Exposed β-strands pose a mixed chemical problem: a binder has to satisfy backbone hydrogen-bonding groups and cover hydrophobic side chains while accommodating the charged residues around them. Such a site, on a KTSC domain-containing protein from Labrys, was the target for this nanobody.

Target sequence: MSHPSNSESYVIEISGAAVGIVVREPQARRFAFHAASRRFSRFDGMTFVGPRDAERYLSGQVARRLHSLLEELVA

Starting nanobody: QVQLVESGGGMVQPGGSLRLSCAASGFTLGDYSMSWVRRAPGKGPEWVSTIYRGGDSTSYADSVKGRFTISRDNAKNTLYLQMNSLKPEDTALYYCARQLITDDGIHRLHWGQGTQVTVSS

Structure prediction before any mutation:
Amino acid sequence: MSHPSNSESYVIEISGAAVGIVVREPQARRFAFHAASRRFSRFDGMTFVGPRDAERYLSGQVARRLHSLLEELVA
Amino acid sequence: QVQLVESGGGMVQPGGSLRLSCAASGFTLGDYSMSWVRRAPGKGPEWVSTIYRGGDSTSYADSVKGRFTISRDNAKNTLYLQMNSLKPEDTALYYCARQLITDDGIHRLHWGQGTQVTVSS
């Protein structure tokens, strides 16, 4: 059953910008991430316990990417 | 008593346009951030666009930027999605959604029933 009214869903925002949604279908245990930007497309289909977990993970990936770019400047 | 009723879907050829409407009742539409979400056959849901409460600020998924425009008419309590330059990939069931802020500051979606858009040649 994939009716939206039976699913639990949330918009995921990083730095105030929507990057996708997480949806838990009625009989699923975890939320699936559906990316809305190319920047986050590699995370499409990942699952999370909750929307806060998705937000924290994805925010951490942005921080790691920035750190990696700064290290490339040194190398 | 809170209801979201989408309309304006239909069949259209590639390159065509449609305007979707979402009539809201049981709440004041302008007090909430409102979104469009779509679900294509055999795929998961895809967030399309949001218009933020308290103003005219908007955001769009990369796949629709420059082609779709979200808007609202607070006097009519109605949300709109203008869809131009439609592609077969836009074929989906389109839902209006109200965003509710949870205690954790996360934006939960409450969805309507949806309206079908079919883009085919």

Nothing here was measured: the structures were predicted, and each outcome reflected a model's assessment of that variant's interface. Residues are numbered sequentially along each chain, without an antibody numbering scheme.

In the starting model, the binder's CDR3 loop ran alongside a target strand, with His107 and Leu109 forming backbone hydrogen bonds to target Val11 and Ser9, respectively. In the binder's framework, Pro45 and Trp47 covered a largely hydrophobic patch around target Ile21, and Arg39 formed a salt bridge with target Glu25. This design served as the first running best.

## Trial 1: Leu109Asp

Predicted affinity decreased sharply with Leu109Asp. The binder's leucine had rested against target Ser9 and Val11, whereas the aspartate variant could not be placed reliably on the target. Burying a carboxylate beside a valine would probably be costly, although no dependable structure was available to show this.

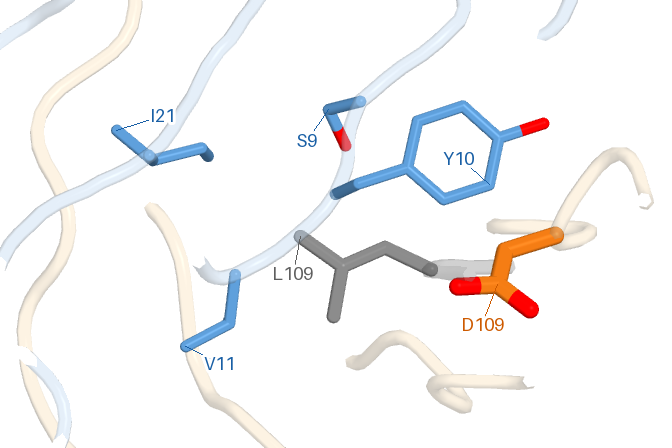
Leu109Asp near target Ser9, Tyr10, Val11 and Ile21, with the old side chain in gray, the new one in orange and target residues in blue. Dashes in these pictures mark polar contacts in a single prediction; the description keeps to bonds found in a majority of the models.

## Trial 2: Asp104Gln

Asp104Gln left predicted affinity essentially unchanged and was not kept. The aspartate had only grazed target Arg52, while glutamine lay against it and formed a hydrogen bond. The closer contact may have been offset by the loss of a negative charge near the arginine.

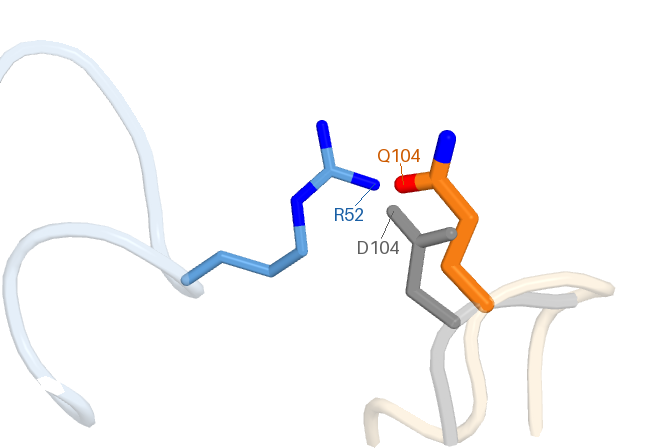
Asp104Gln beside target Arg52.

## Trial 3: Leu109Gln

The Leu109Gln variant underperformed the running best in silico. Where leucine had contacted target Ser9 and Val11, the model offered no trustworthy arrangement for glutamine. Since glutamine is neutral, the result suggested that polarity could be unwelcome here even without a charge.

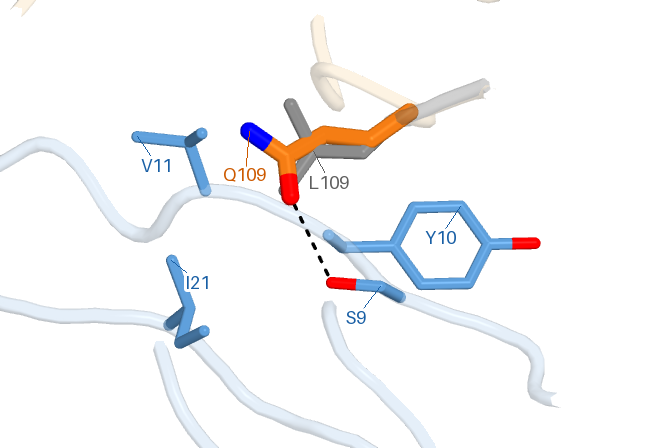
Leu109Gln with target Ser9, Tyr10, Val11 and Ile21.

## Trial 4: Leu109Phe

Leu109Phe was expected to reduce affinity greatly. Leucine's fit against target Ser9 and Val11 gave way to an uncertain binding mode. Hydrophobicity alone thus seemed insufficient, perhaps because a broad, rigid ring could not occupy the space that suited a branched aliphatic chain.

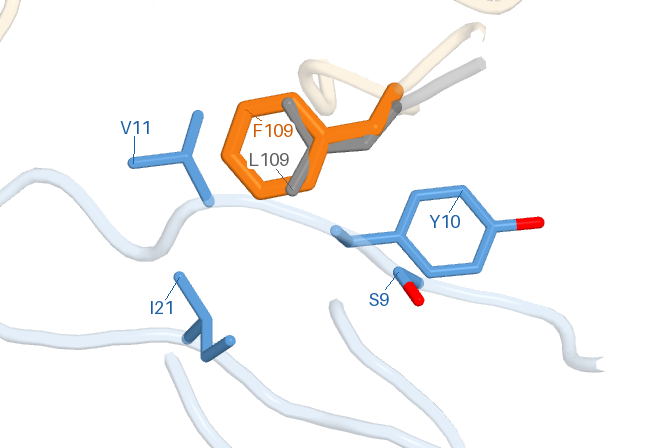
Leu109Phe among target Ser9, Tyr10, Val11 and Ile21.

## Trial 5: His107Ser

With His107Ser, predicted affinity increased, and the variant became the running best. Serine preserved the backbone hydrogen bond to target Val11 but gave up histidine's contact with target Glu13. Meanwhile, binder Arg108 gained a contact with target Glu8. A smaller side chain may have let the loop settle more comfortably along the strand.

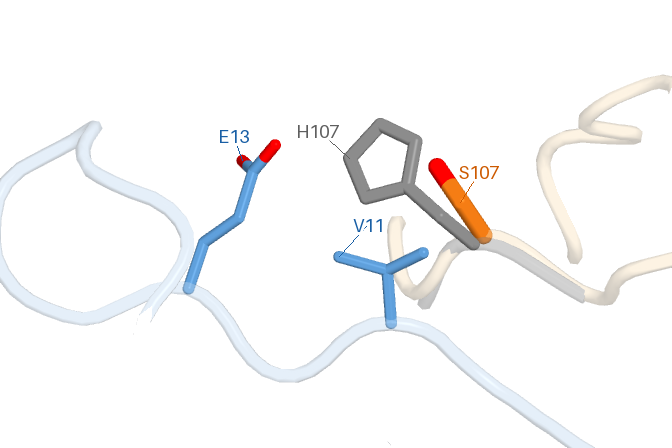
His107Ser beside target Val11 and Glu13.

## Trial 6: Arg108Tyr

Arg108Tyr decreased predicted affinity relative to the running best, which now carried Ser107. Arginine had touched both Glu8 and Tyr10 of the target, but tyrosine retained only the Tyr10 contact. Pairing aromatic rings apparently did not compensate for removing a positive charge near the glutamate.

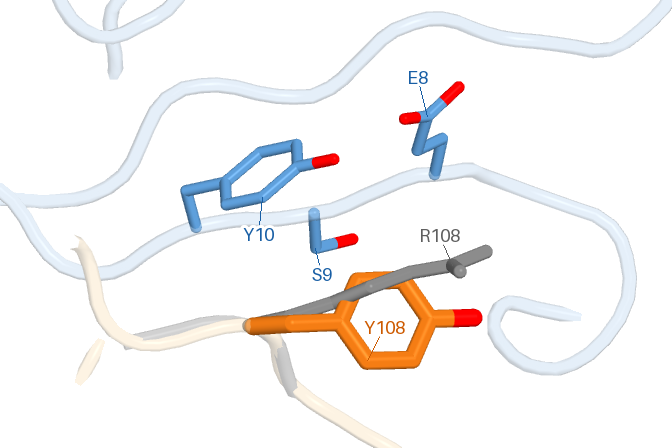
Arg108Tyr with target Glu8, Ser9 and Tyr10.

## Trial 7: Arg108Met

The replacement Arg108Met was expected to reduce affinity. Methionine still lay against target Tyr10, much as arginine had, but lost the contact with target Glu8. Because methionine resembles arginine's flexible stem, this pointed to a role for the charged guanidinium tip.

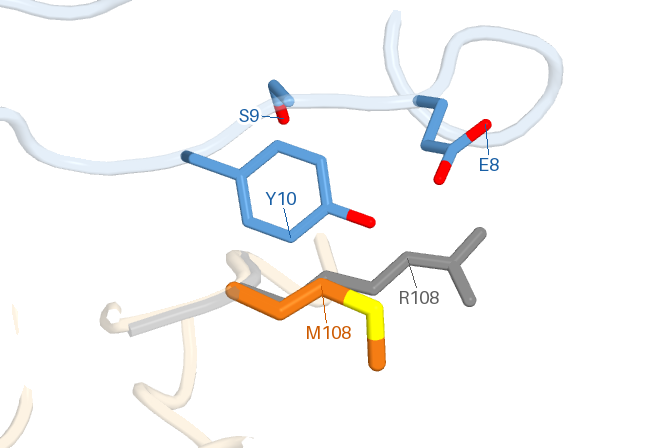
Arg108Met alongside target Glu8, Ser9 and Tyr10.

## Trial 8: Leu109Gln with Ser107

Leu109Gln, now made in the design containing Ser107, underperformed by a wide margin in silico. Leucine had still been in contact with target Ser9 and Val11, and the glutamine variant again had no reliable placement. The nearby serine evidently did not make this polar replacement acceptable.

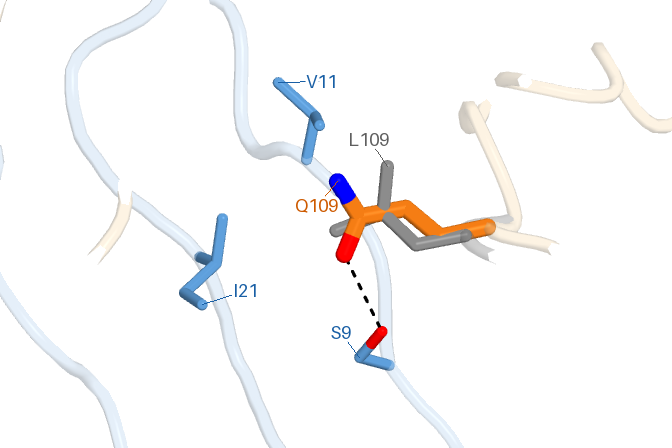
Leu109Gln near target Ser9, Val11 and Ile21.

## Trial 9: Arg108Ser

Arg108Ser brought a large decrease in predicted affinity. Serine stayed in touch with target Tyr10 but did not reach target Glu8. Its short side chain presumably offered the aromatic ring little surface, which could explain why it fared worse than tyrosine or methionine.

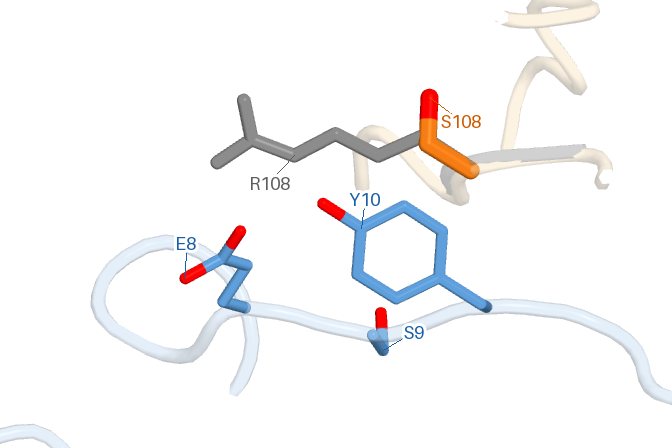
Arg108Ser beside target Glu8, Ser9 and Tyr10.

## Trial 10: Ile106Asp

Ile106Asp was expected to reduce affinity substantially. In the running best, isoleucine sat against target Tyr10, Pro51 and Arg52. Aspartate kept the tyrosine and proline contacts, lost the arginine and brought its negative charge close to target Glu55. Repulsion and reduced hydrophobic surface probably outweighed a backbone hydrogen bond gained between binder Pro45 and target His34.

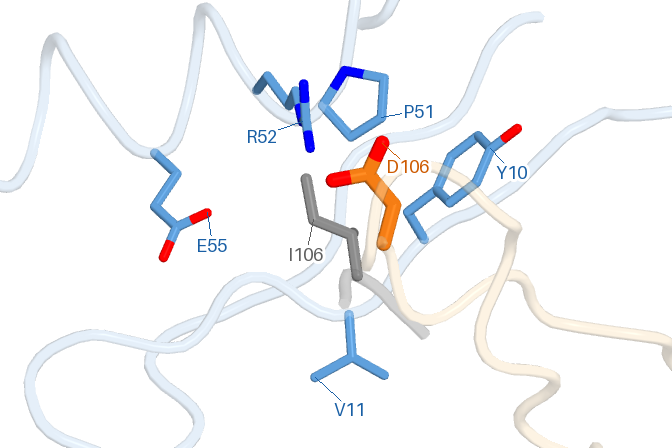
Ile106Asp among target Tyr10, Val11, Pro51, Arg52 and Glu55.

## Trial 11: Ser107Phe

In silico, Ser107Phe underperformed the running best. The backbone hydrogen bond to target Val11 survived and the ring reached target Glu13, but binder Arg108 lost its contact with target Glu8. This recreated the pattern seen with histidine, suggesting that bulk at this position could disturb the neighbouring residue.

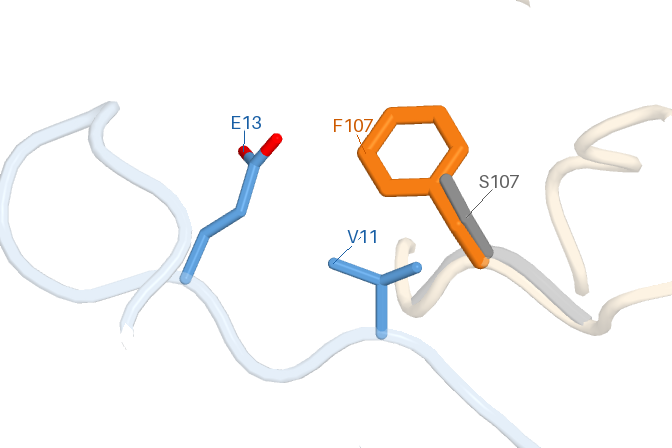
Ser107Phe with target Val11 and Glu13.

## Trial 12: Arg108Asp

After the charge reversal Arg108Asp, predicted affinity decreased steeply. Arginine had spanned target Glu8 and Tyr10, whereas the new complex was too uncertain to interpret. Repulsion between aspartate and the target's glutamate was a plausible cause, though only a chemical inference.

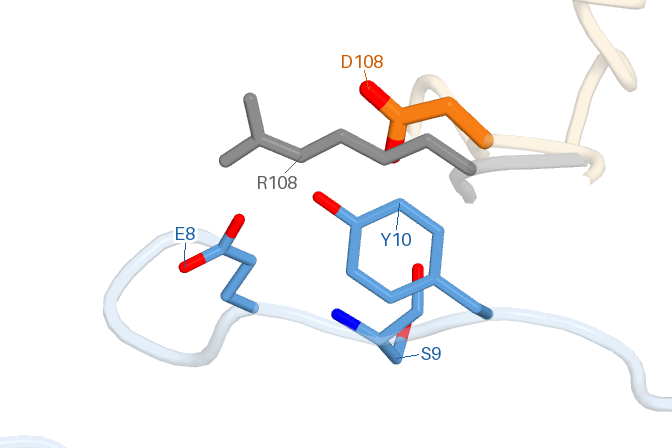
Arg108Asp near target Glu8, Ser9 and Tyr10.

## Trial 13: Ile106Phe

Ile106Phe was expected to enhance affinity, and it joined His107Ser in the running best. Phenylalanine retained isoleucine's contacts with target Tyr10, Pro51 and Arg52 and extended to Glu55. Binder Asp104 also formed a salt bridge with target Arg52. The larger, uncharged ring seemed to fill the space between the target's strand and helix more fully, although its direct contribution could not be separated from that of the salt bridge.

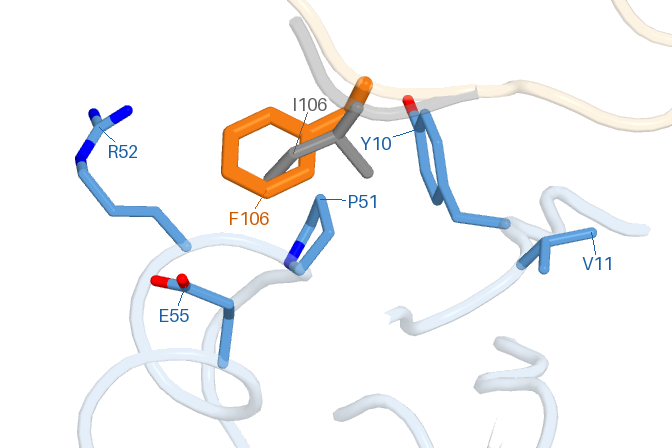
Ile106Phe among target Tyr10, Val11, Pro51, Arg52 and Glu55.

## Trial 14: Arg108Asn

Arg108Asn greatly underperformed the updated running best in silico. Asparagine kept the contact with target Tyr10 and hydrogen-bonded to the backbone of target Ser9, while binder Ser107 came to rest against target Val11. These additions apparently could not replace arginine's reach and its contact with target Glu8.

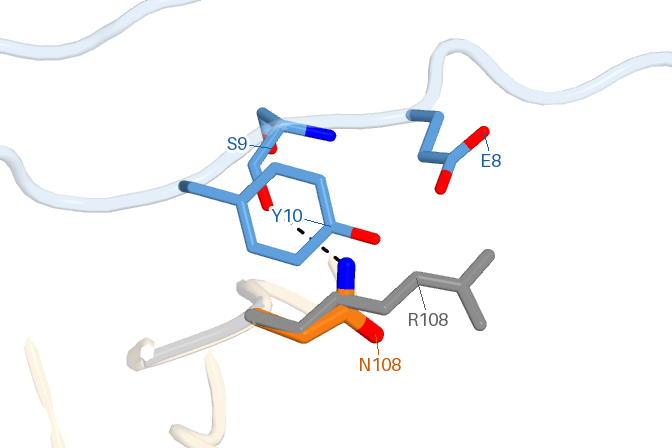
Arg108Asn alongside target Glu8, Ser9 and Tyr10.

## Trial 15: Thr102Phe

Predicted affinity decreased markedly with Thr102Phe. Threonine had made only glancing contact with target Tyr10, yet the model could not settle on a convincing complex for the variant. The contacts did not explain so large an effect; a change in the shape of CDR3 was one possibility.

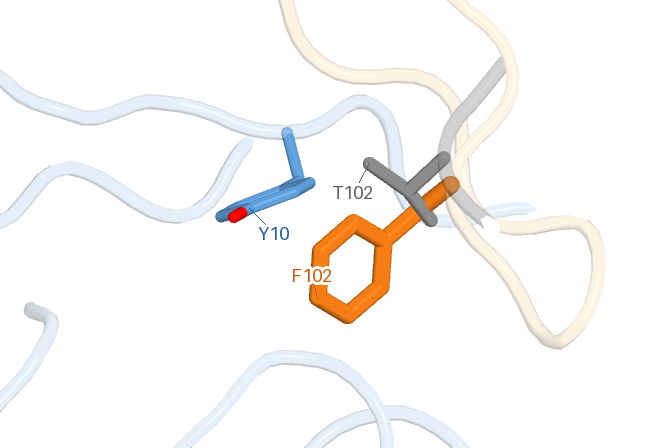
Thr102Phe beside target Tyr10.

## Trial 16: Arg108Leu

Arg108Leu was expected to reduce affinity considerably. Leucine remained against target Tyr10 and binder Ser107 gained side contact with target Val11, but the contact with target Glu8 disappeared. As with methionine, a hydrophobic side chain seemed to fulfil only part of arginine's role.

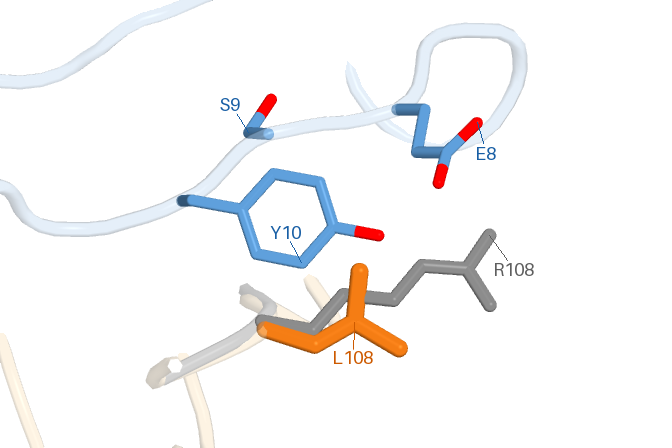
Arg108Leu with target Glu8, Ser9 and Tyr10.

## Trial 17: Ser107Met

The Ser107Met variant underperformed in silico. Methionine maintained serine's backbone hydrogen bond to target Val11 and added contacts with both that valine and target Glu13. Touching more of the target thus brought no benefit, consistent with a position that had little room even for a flexible side chain.

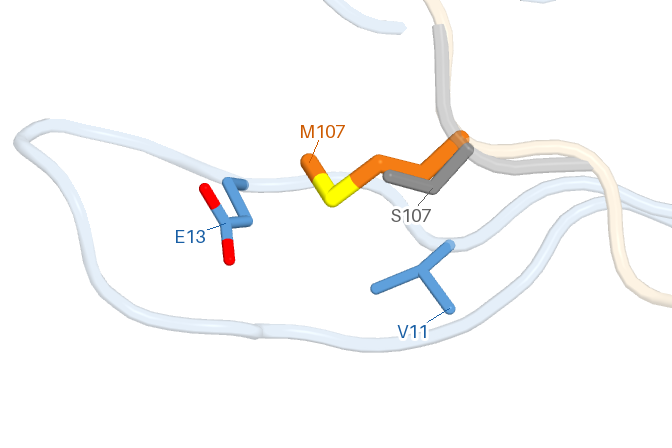
Ser107Met near target Val11 and Glu13.

## Trial 18: Gln99Asn

Gln99Asn increased predicted affinity and was carried into the running best. By this stage the binder's glutamine only brushed target Val11, and asparagine did the same, so the contacts left the gain unexplained. Shortening the side chain by a methylene while keeping its amide may have suited the base of CDR3.

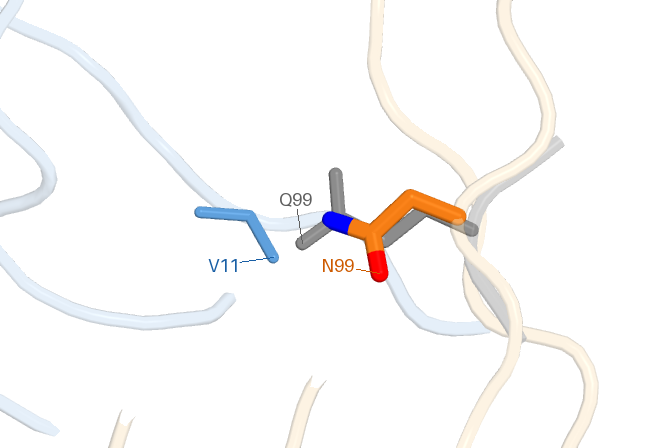
Gln99Asn beside target Val11.

## Trial 19: Ser107Leu

With Ser107Leu, predicted affinity decreased sharply, and the running best stayed as it was. Leucine preserved the backbone hydrogen bond to target Val11 and also leaned against that residue. It made no contact with target Glu13, so size was a likelier common explanation for the results at this position than an unfavorable encounter with the glutamate.

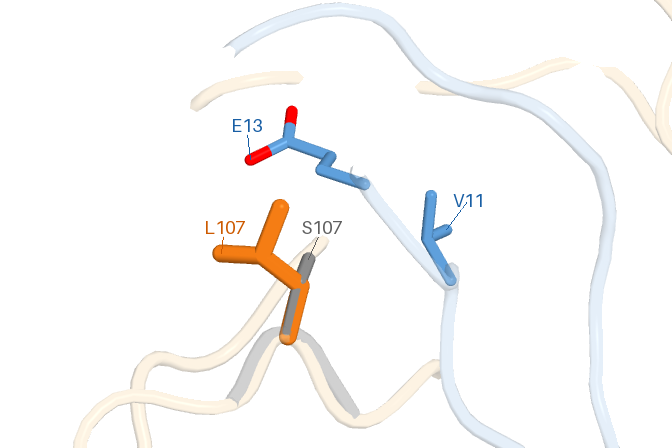
Ser107Leu with target Val11 and Glu13.

## The final design

The best design overall was Gln99Asn + Ile106Phe + His107Ser, which far outperformed the starting nanobody in silico. All three replacements lay in CDR3, and the resulting interface was predicted with moderate confidence.

Final nanobody: QVQLVESGGGMVQPGGSLRLSCAASGFTLGDYSMSWVRRAPGKGPEWVSTIYRGGDSTSYADSVKGRFTISRDNAKNTLYLQMNSLKPEDTALYYCARNLITDDGFSRLHWGQGTQVTVSS

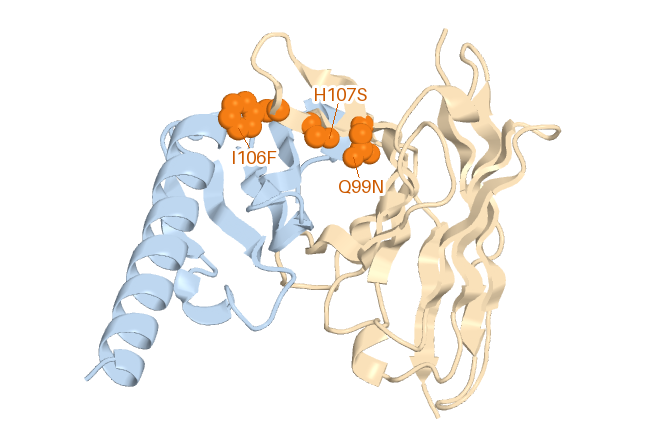
The whole final complex, with the target in pale blue, the binder in pale orange and the side chains of Gln99Asn + Ile106Phe + His107Ser as orange spheres.

## What this target wants from a binder

The predictions favored a CDR3 that paired its backbone with target Ser9 and Val11, with distinct side chains at binder positions 106 to 109. At 106, they favored an aromatic ring against target Tyr10, Pro51, Arg52 and Glu55. At 107, small serine did better than every larger residue tried. At 108, they preferred arginine, probably because it could both lie against target Tyr10 and bring a positive charge to Glu8. At 109, leucine suited the surface around target Val11 better than acidic, polar or aromatic alternatives. Asparagine was also preferred to glutamine at 99, for reasons the contacts did not reveal.

The binder's framework supplied much of the remaining modelled interface. Pro45 and Trp47 covered the patch around target Ile21, Tyr95 and Trp111 met target Pro4, Asp62 hydrogen-bonded to the backbone of target Ala36 and Arg38, and Arg39 paired with target Glu25. These positions were never varied, so their preferences remained untested.

The predictions argued against aspartate at binder positions 106, 108 and 109, bulk at 107, phenylalanine at 102 or 109, and giving up Arg108. They favored a loop whose side chains matched the size and charge of their surroundings over one that merely touched more of the target.